# Side-chain replacements in a minibinder against a Bacillaceae DUF3942 protein

The starting design was a 78-residue helical minibinder that laid its second helix against a DUF3942 family protein from Bacillaceae.

Target sequence: MDYKEKFTERARTYLNRIPDDEVIKIWSTEISSYFTELRQKIGNVKDPTYQCNASTSRSYIKMGGLELRFQTNNDNSSEEKNTISVMKLENGVSESLDLLVAKNGVLYSETTDKAFHVSFIEEYLTDVFGELLSL

Starting binder: STEADIAEFAAMINNPDARERIKAIRKTNALIRFHRRELRKKQAEKASGTGASNTGQIIETNQSYIARLETVLAQLKQ

Here is the predicted structure of the unmutated complex.
Amino acid sequence: MDYKEKFTERARTYLNRIPDDEVIKIWSTEISSYFTELRQKIGNVKDPTYQCNASTSRSYIKMGGLELRFQTNNDNSSEEKNTISVMKLENGVSESLDLLVAKNGVLYSETTDKAFHVSFIEEYLTDVFGELLSL
Amino acid sequence: STEADIAEFAAMINNPDARERIKAIRKTNALIRFHRRELRKKQAEKASGTGASNTGQIIETNQSYIARLETVLAQLKQ
Repeated sequence: MDYKEKFTERARTYLNRIPDDEVIKIWSTEISSYFTELRQKIGNVKDPTYQCNASTSRSYIKMGGLELRFQTNNDNSSEEKNTISVMKLENGVSESLDLLVAKNGVLYSETTDKAFHVSFIEEYLTDVFGELLSL
Repeated sequence: STEADIAEFAAMINNPDARERIKAIRKTNALIRFHRRELRKKQAEKASGTGASNTGQIIETNQSYIARLETVLAQLKQ
């Protein structure tokens, strides 16, 4: 393949990539949909400390003094622009489980260096709630 | 492998770039969580009698990795 053909092919791939802010919108929506479904399946429960909320800016489930939270970071003045923070909270103390980073049309898990997939949410849920729920 | 990862994360303890140390902290914590999940699973298999003959060795290996990773984590956070 001559250089012009290779350069043109690679340039077209780059120029057609999904912008990082759009990658974040896509995945924040997919994550919020996951939590909406989770909330629907849990339904009404007696424990008033339970919360499960879904939005593109923040999706979380809280129970037993524990919380798994996805926080979308779109502050233009922040180094965390175009990222989603994955956090465990316990009694007001937060721990970062992962950072999801938009790059070149893909959302990557910083801790695994792999493309994010909804199965990662299962692992985070197990990390936060596994002992509580015997998972 | 966990041995290679321990060496990689330990190498970051004195890295002057704070962002690289924070990244190493996240990776170390993720690996600790992985080994805690494996430990819990194998302990349950041993308690129920469903584990393989090497279940005790796997438990000890995971406990050792967790302890070593927690040491690296503490040093990364200093």

All structures and effects described here came from computational prediction, and real binding may differ.

The binder presented basic side chains to an acidic surface. Its Arg19, Arg26 and Lys27 formed salt bridges with target loops and strands, Arg33 linked a target strand to a target helix, and Arg37 paired with acids on that helix. Below, residues numbered up to 78 are the binder's, and higher numbers are the target's.

## Arg19Leu, Ala30Ser and Arg33Tyr

The first design replaced Arg19, which paired with target Glu79, Ala30, which touched Thr111, and Arg33, which bridged Glu95 and Asp127. Predicted binding was weaker, and no reliable pose emerged. Removing two positive charges probably hurt on this acidic surface.

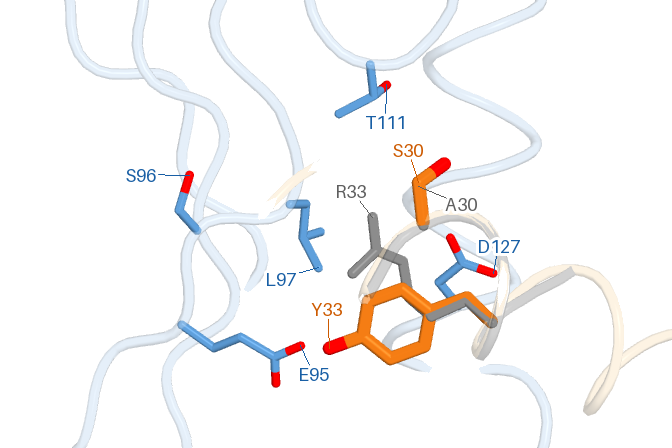
Arg33Tyr and Ala30Ser are overlaid on the earlier pose near Glu95, Thr111 and Asp127, with old side chains gray, new ones orange and target residues blue. Each close-up shows one of several predicted models, with close polar atoms joined by dashes; only those that persist from model to model count as bonds in the text.

## Arg33His, Arg37Asn and Arg40Lys

Arg33 was replaced again, along with Arg37, which paired with target Glu123 and Asp127, and Arg40, which grazed Gly130, Glu131 and Leu135. This design was also predicted to bind more weakly than the start. Its placement was uncertain, perhaps because histidine and asparagine lack arginine's reach and dependable charge.

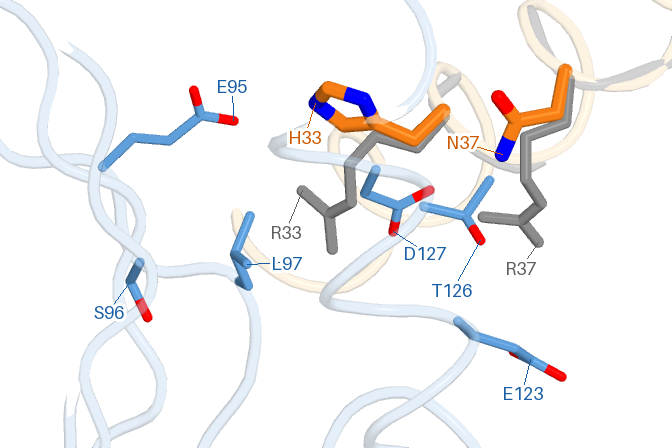
Arg33His and Arg37Asn are overlaid on the earlier pose near target Glu95, Glu123 and Asp127.

## Asp17Ser, Arg26Leu and Ala30Arg

Asp17 lay in a loop without lasting target contact, and Ala30 rested against Thr111. Arg26 hydrogen-bonded to target Ser96, touched Leu99 and paired with Glu110. Replacing all three strengthened predicted binding, making this the running best.

Leu26 packed against Ser96, Arg30 lay across Thr111 and Thr112 to pair with Glu123, and Arg19 switched from Glu79 to Glu110. The long reach of Arg30 plausibly helped, though its effect was not isolated.

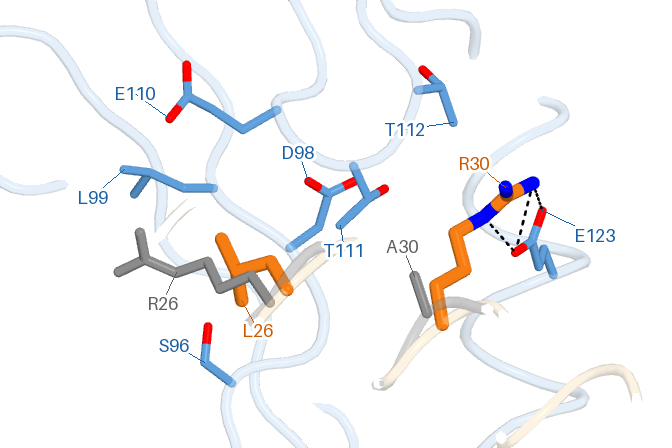
Arg26Leu and Ala30Arg appear with target Ser96, Glu110, Thr111 and Glu123.

## Leu26Gln and Lys27Tyr

Glutamine replaced the leucine against target Ser96, and tyrosine replaced the lysine that touched Thr111 and paired with Asp113. Predicted binding fell sharply, leaving no dependable pose. Tyrosine could not supply that salt bridge, which may have contributed.

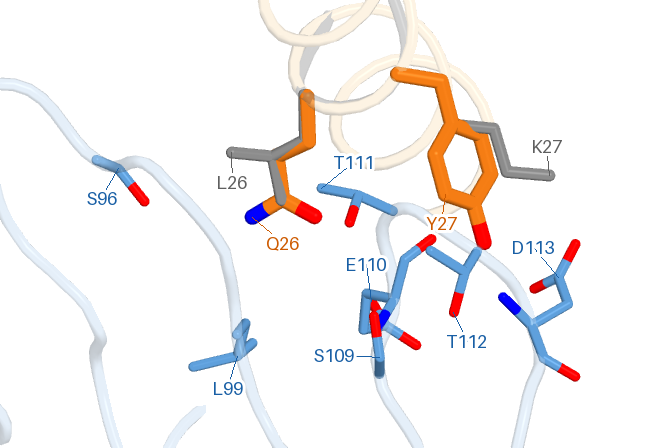
Leu26Gln and Lys27Tyr are overlaid on the earlier pose near target Ser96 and Asp113.

## Arg30Lys, Arg33His and Arg37Gln

This design exchanged three arginines that together engaged target Glu123, Glu95 and Asp127. Much weaker predicted binding followed, and the binder could not be placed reliably. Only lysine kept a full charge, so the acidic cluster probably lacked partners.

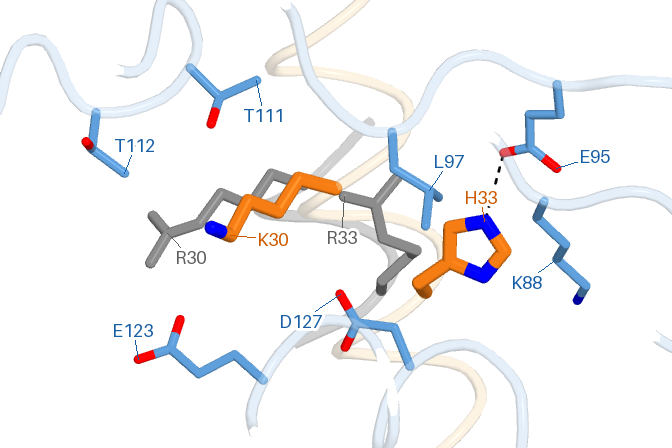
Arg30Lys and Arg33His appear with target Glu95, Glu123 and Asp127.

## Ser17Asp and Ile22Ala

Loop position 17 returned to aspartate, and Ile22 in the second helix became alanine. Neither old residue had steady target contact. Predicted binding was stronger, and both replacements joined the running best. The new residues also lacked lasting contacts, so the interface did not explain the gain.

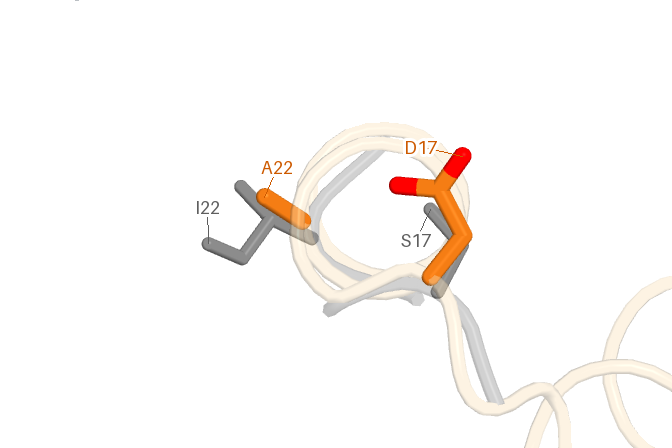
Ser17Asp and Ile22Ala appear with no target residue nearby.

## Lys23Tyr, Leu26Asn and Arg37His

Before these replacements, Lys23 leaned on target Glu110, Leu26 touched Ser96, and Arg37 paired with Asp127. The design was predicted to bind far more weakly. No clear pose remained, so reduced positive charge and lost leucine packing were only possible causes.

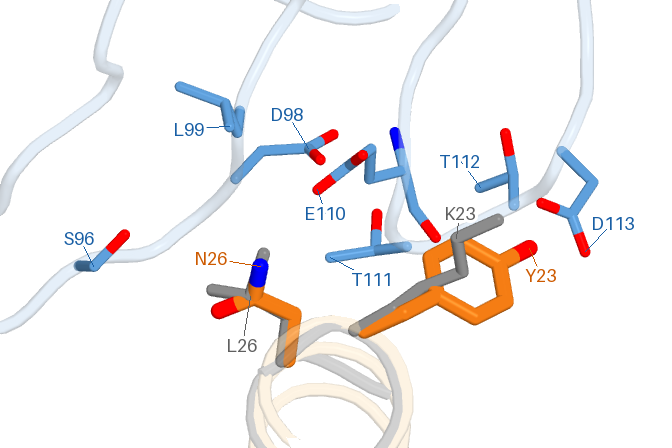
Lys23Tyr and Leu26Asn are overlaid on the earlier pose near target Ser96 and Glu110.

## Met12Lys, Asn29Gly and Arg37Tyr

Met12 in the first helix and Asn29 in the second had no lasting target partners, whereas Arg37 paired with Asp127. With all three replaced, predicted binding became much stronger, giving a new running best.

Tyr37 packed against target Thr126, while Lys12 and Gly29 made no steady contacts. The unchanged Arg40 settled against Gly130 and gained hydrogen bonds to the backbones of Gly130 and Leu135. The aromatic ring may have seated this end of the helix better, although the other replacements could have acted indirectly.

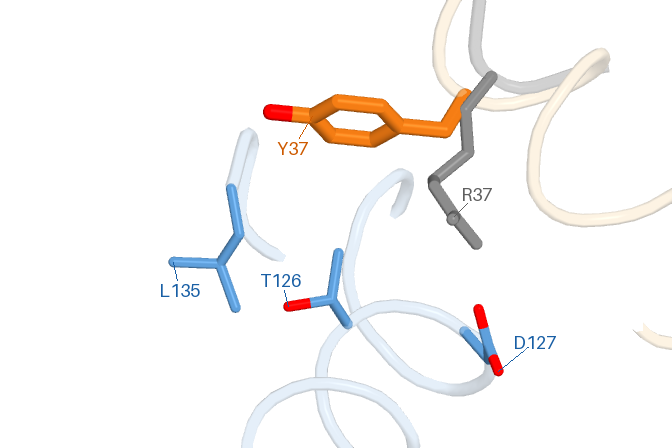
Arg37Tyr appears with target Thr126, Asp127 and Leu135.

## Leu26Gly, Lys27Asp and Arg40Asp

Glycine replaced Leu26, which by then touched target Ser96 and Asp98. Aspartates replaced Lys27, the partner of Asp113, and the backbone-bonding Arg40. Predicted binding weakened greatly, with no trustworthy pose. The new acids probably repelled the target's own, and glycine may have loosened the helix.

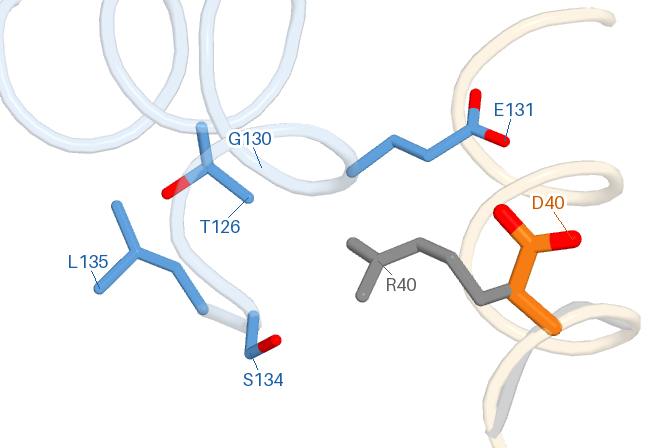
Arg40Asp is overlaid on the earlier pose near target Gly130, Glu131 and Leu135.

## Leu26Arg, Arg30Gln and Tyr37Arg

The original arginines returned in place of Leu26, against target Ser96 and Asp98, and Tyr37, against Thr126. Glutamine replaced Arg30, the partner of Glu123. The result was far weaker predicted binding.

Arg26 regained Glu110, and Arg37 paired with Glu123 and Asp127. However, Gln30 kept only Thr111, Arg19 lost Glu110, and Arg40 lost Gly130. The restored salt bridges apparently could not offset those losses, a reminder to check a replacement's neighbours too.

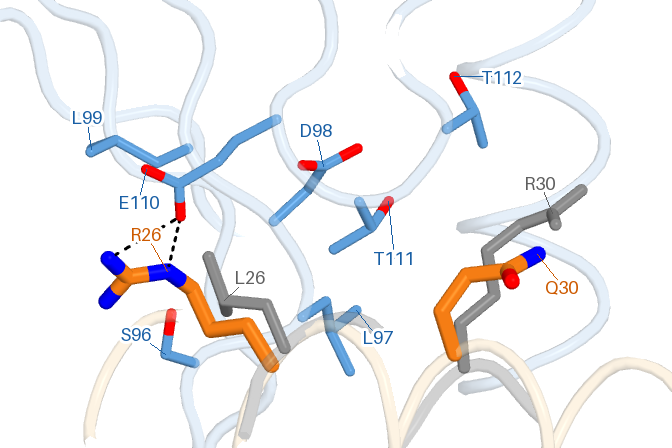
Leu26Arg and Arg30Gln appear with target Ser96, Glu110 and Thr111.

## Lys23Glu, Leu26Arg and Lys41Leu

Lys23 only brushed target Glu110 and Asp113, Leu26 met Ser96 and Asp98, and Lys41 hydrogen-bonded to the Leu135 backbone. Their replacement made predicted binding much weaker and left the pose unresolved. Glu23 may have been repelled by the nearby acids, and a leucine side chain at 41 could not donate a hydrogen bond.

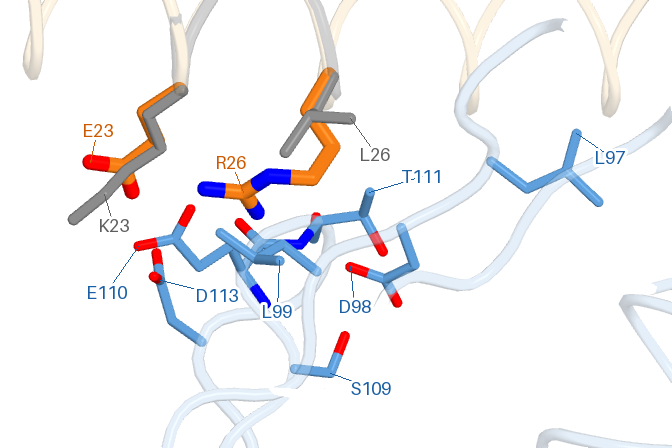
Lys23Glu and Leu26Arg are overlaid on the earlier pose near target Asp98, Glu110 and Asp113.

## Glu70Gln and Thr71Val

These replacements fell in the third helix, where neither old residue steadily touched the target. Predicted binding was essentially unchanged, and the running best was kept. Gln70 and Val71 likewise found no partners, which probably explained their small effect.

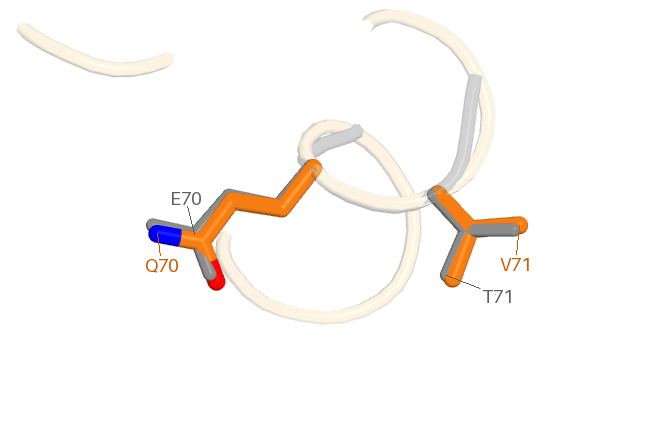
Glu70Gln and Thr71Val appear with no target residue nearby.

## Arg19Tyr and Leu26Phe

Aromatic rings replaced Arg19, which paired with target Glu110, and Leu26, which lay against Ser96 and Asp98. Predicted binding dropped steeply, and no convincing pose was found. Likely causes included the missing salt bridge and a poor fit for the rigid phenylalanine.

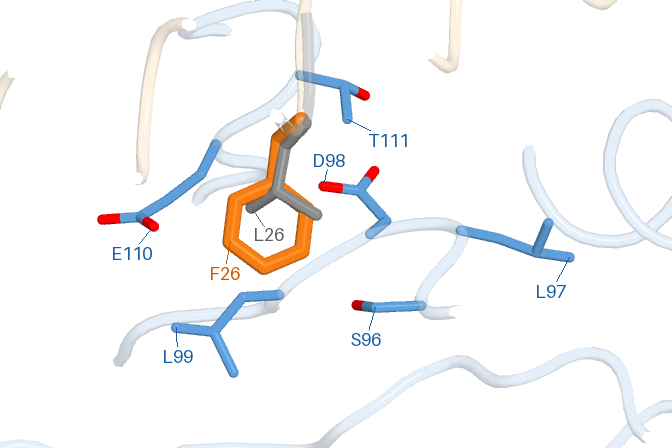
Leu26Phe is overlaid on the earlier pose near target Ser96 and Asp98.

## Arg19Asn and Lys23Arg

Here asparagine replaced the arginine paired with target Glu110, while Lys23, at the fringe of Glu110 and Asp113, became arginine. Binding was predicted to be much weaker, with an uncertain pose. Arginine at 23 apparently could not stand in for the one at 19.

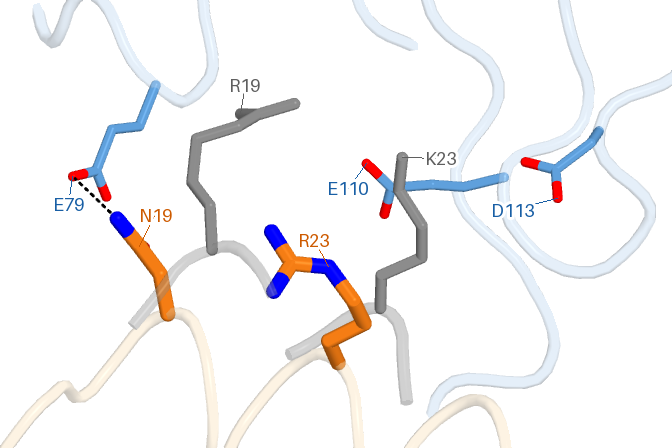
Arg19Asn and Lys23Arg appear with target Glu79, Glu110 and Asp113.

## Leu26Phe and Arg30Ile

Phenylalanine again replaced the leucine beside target Ser96 and Asp98, and isoleucine replaced the arginine spanning Thr111, Thr112 and Glu123. This greatly weakened predicted binding and yielded no reliable placement. Short, uncharged isoleucine could not pair with Glu123, although phenylalanine may have shared the blame.

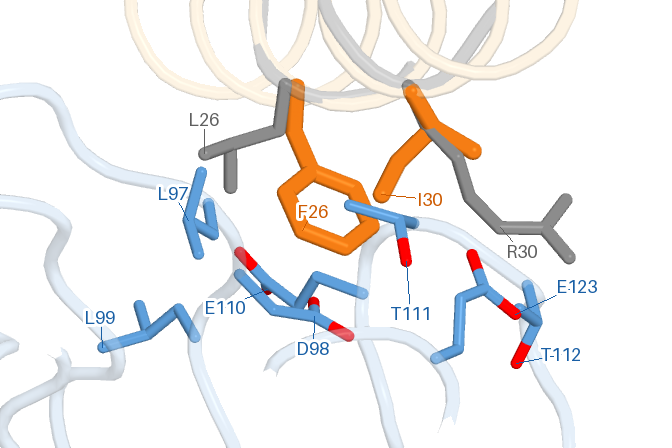
Leu26Phe and Arg30Ile are overlaid on the earlier pose near target Asp98, Thr111 and Glu123.

## Arg30Asp and Tyr37Leu

Aspartate took the position paired with target Glu123, and leucine replaced the ring against Thr126. Predicted binding was far weaker, and the contacts could not be established. Charge reversal near Glu123 was a plausible cause, perhaps compounded by lost aromatic packing.

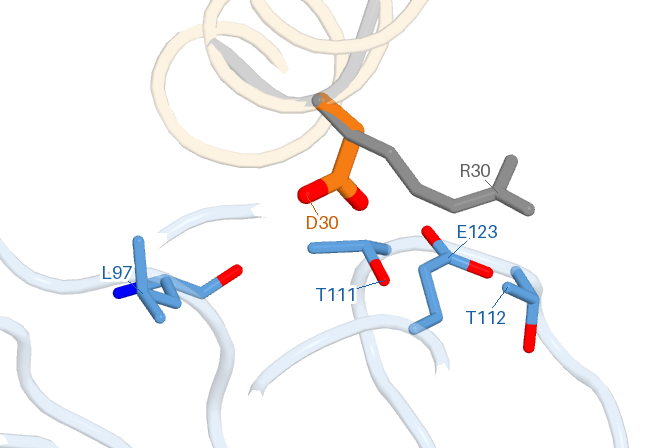
Arg30Asp is overlaid on the earlier pose near target Thr111, Thr112 and Glu123.

## Arg30Gln and Arg40Met

Neutral side chains replaced Arg30, paired with target Glu123, and Arg40, bonded to the Gly130 and Leu135 backbones. A large loss of predicted binding followed, without a settled pose. Length alone seemed insufficient, since glutamine lacked the charge and methionine the hydrogen-bond donors.

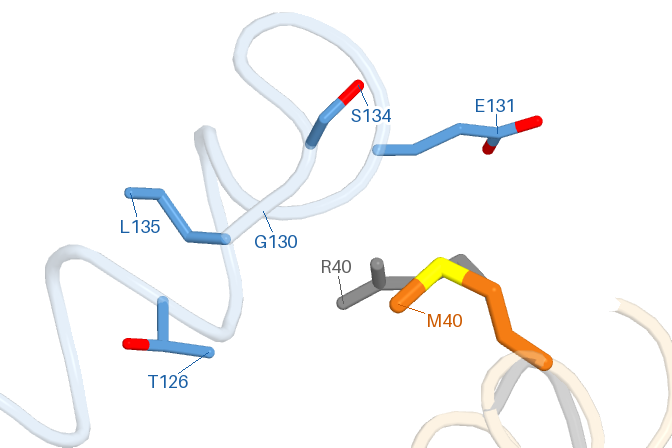
Arg40Met is overlaid on the earlier pose near target Gly130 and Leu135.

## The overall best and what the target favored

The best design came from the Met12Lys, Asn29Gly and Arg37Tyr step and also carried Ile22Ala, Arg26Leu and Ala30Arg. Its interface was modelled with confidence, and its predicted binding was far stronger than that of the start.

Final binder: STEADIAEFAAKINNPDARERAKAILKTGRLIRFHRYELRKKQAEKASGTGASNTGQIIETNQSYIARLETVLAQLKQ

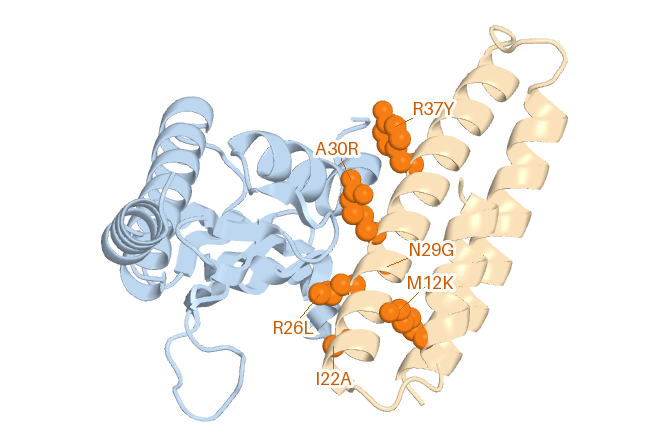
The final complex shows the target in pale blue and the binder in pale orange, with side chains that differ from the start as orange spheres.

The predictions favored long, basic side chains along the binder's second helix: Arg19 for target Glu110, Lys27 for Asp113, Arg30 for Glu123, and Arg33 for Glu95, Asp127 and the Leu97 backbone. Further along, Arg40 and Lys41 donated hydrogen bonds to the target's C-terminal backbone. Uncharged packing residues completed the favored face, with Leu26 against target Ser96 and Asp98, and Tyr37 against Thr126.

The predictions disfavored designs that put acids on this face, replaced the arginines at 19, 30, 33 or 40, or exchanged Leu26 for polar, aromatic or glycine residues. Because replacements always came in groups, each single-position preference remained an inference.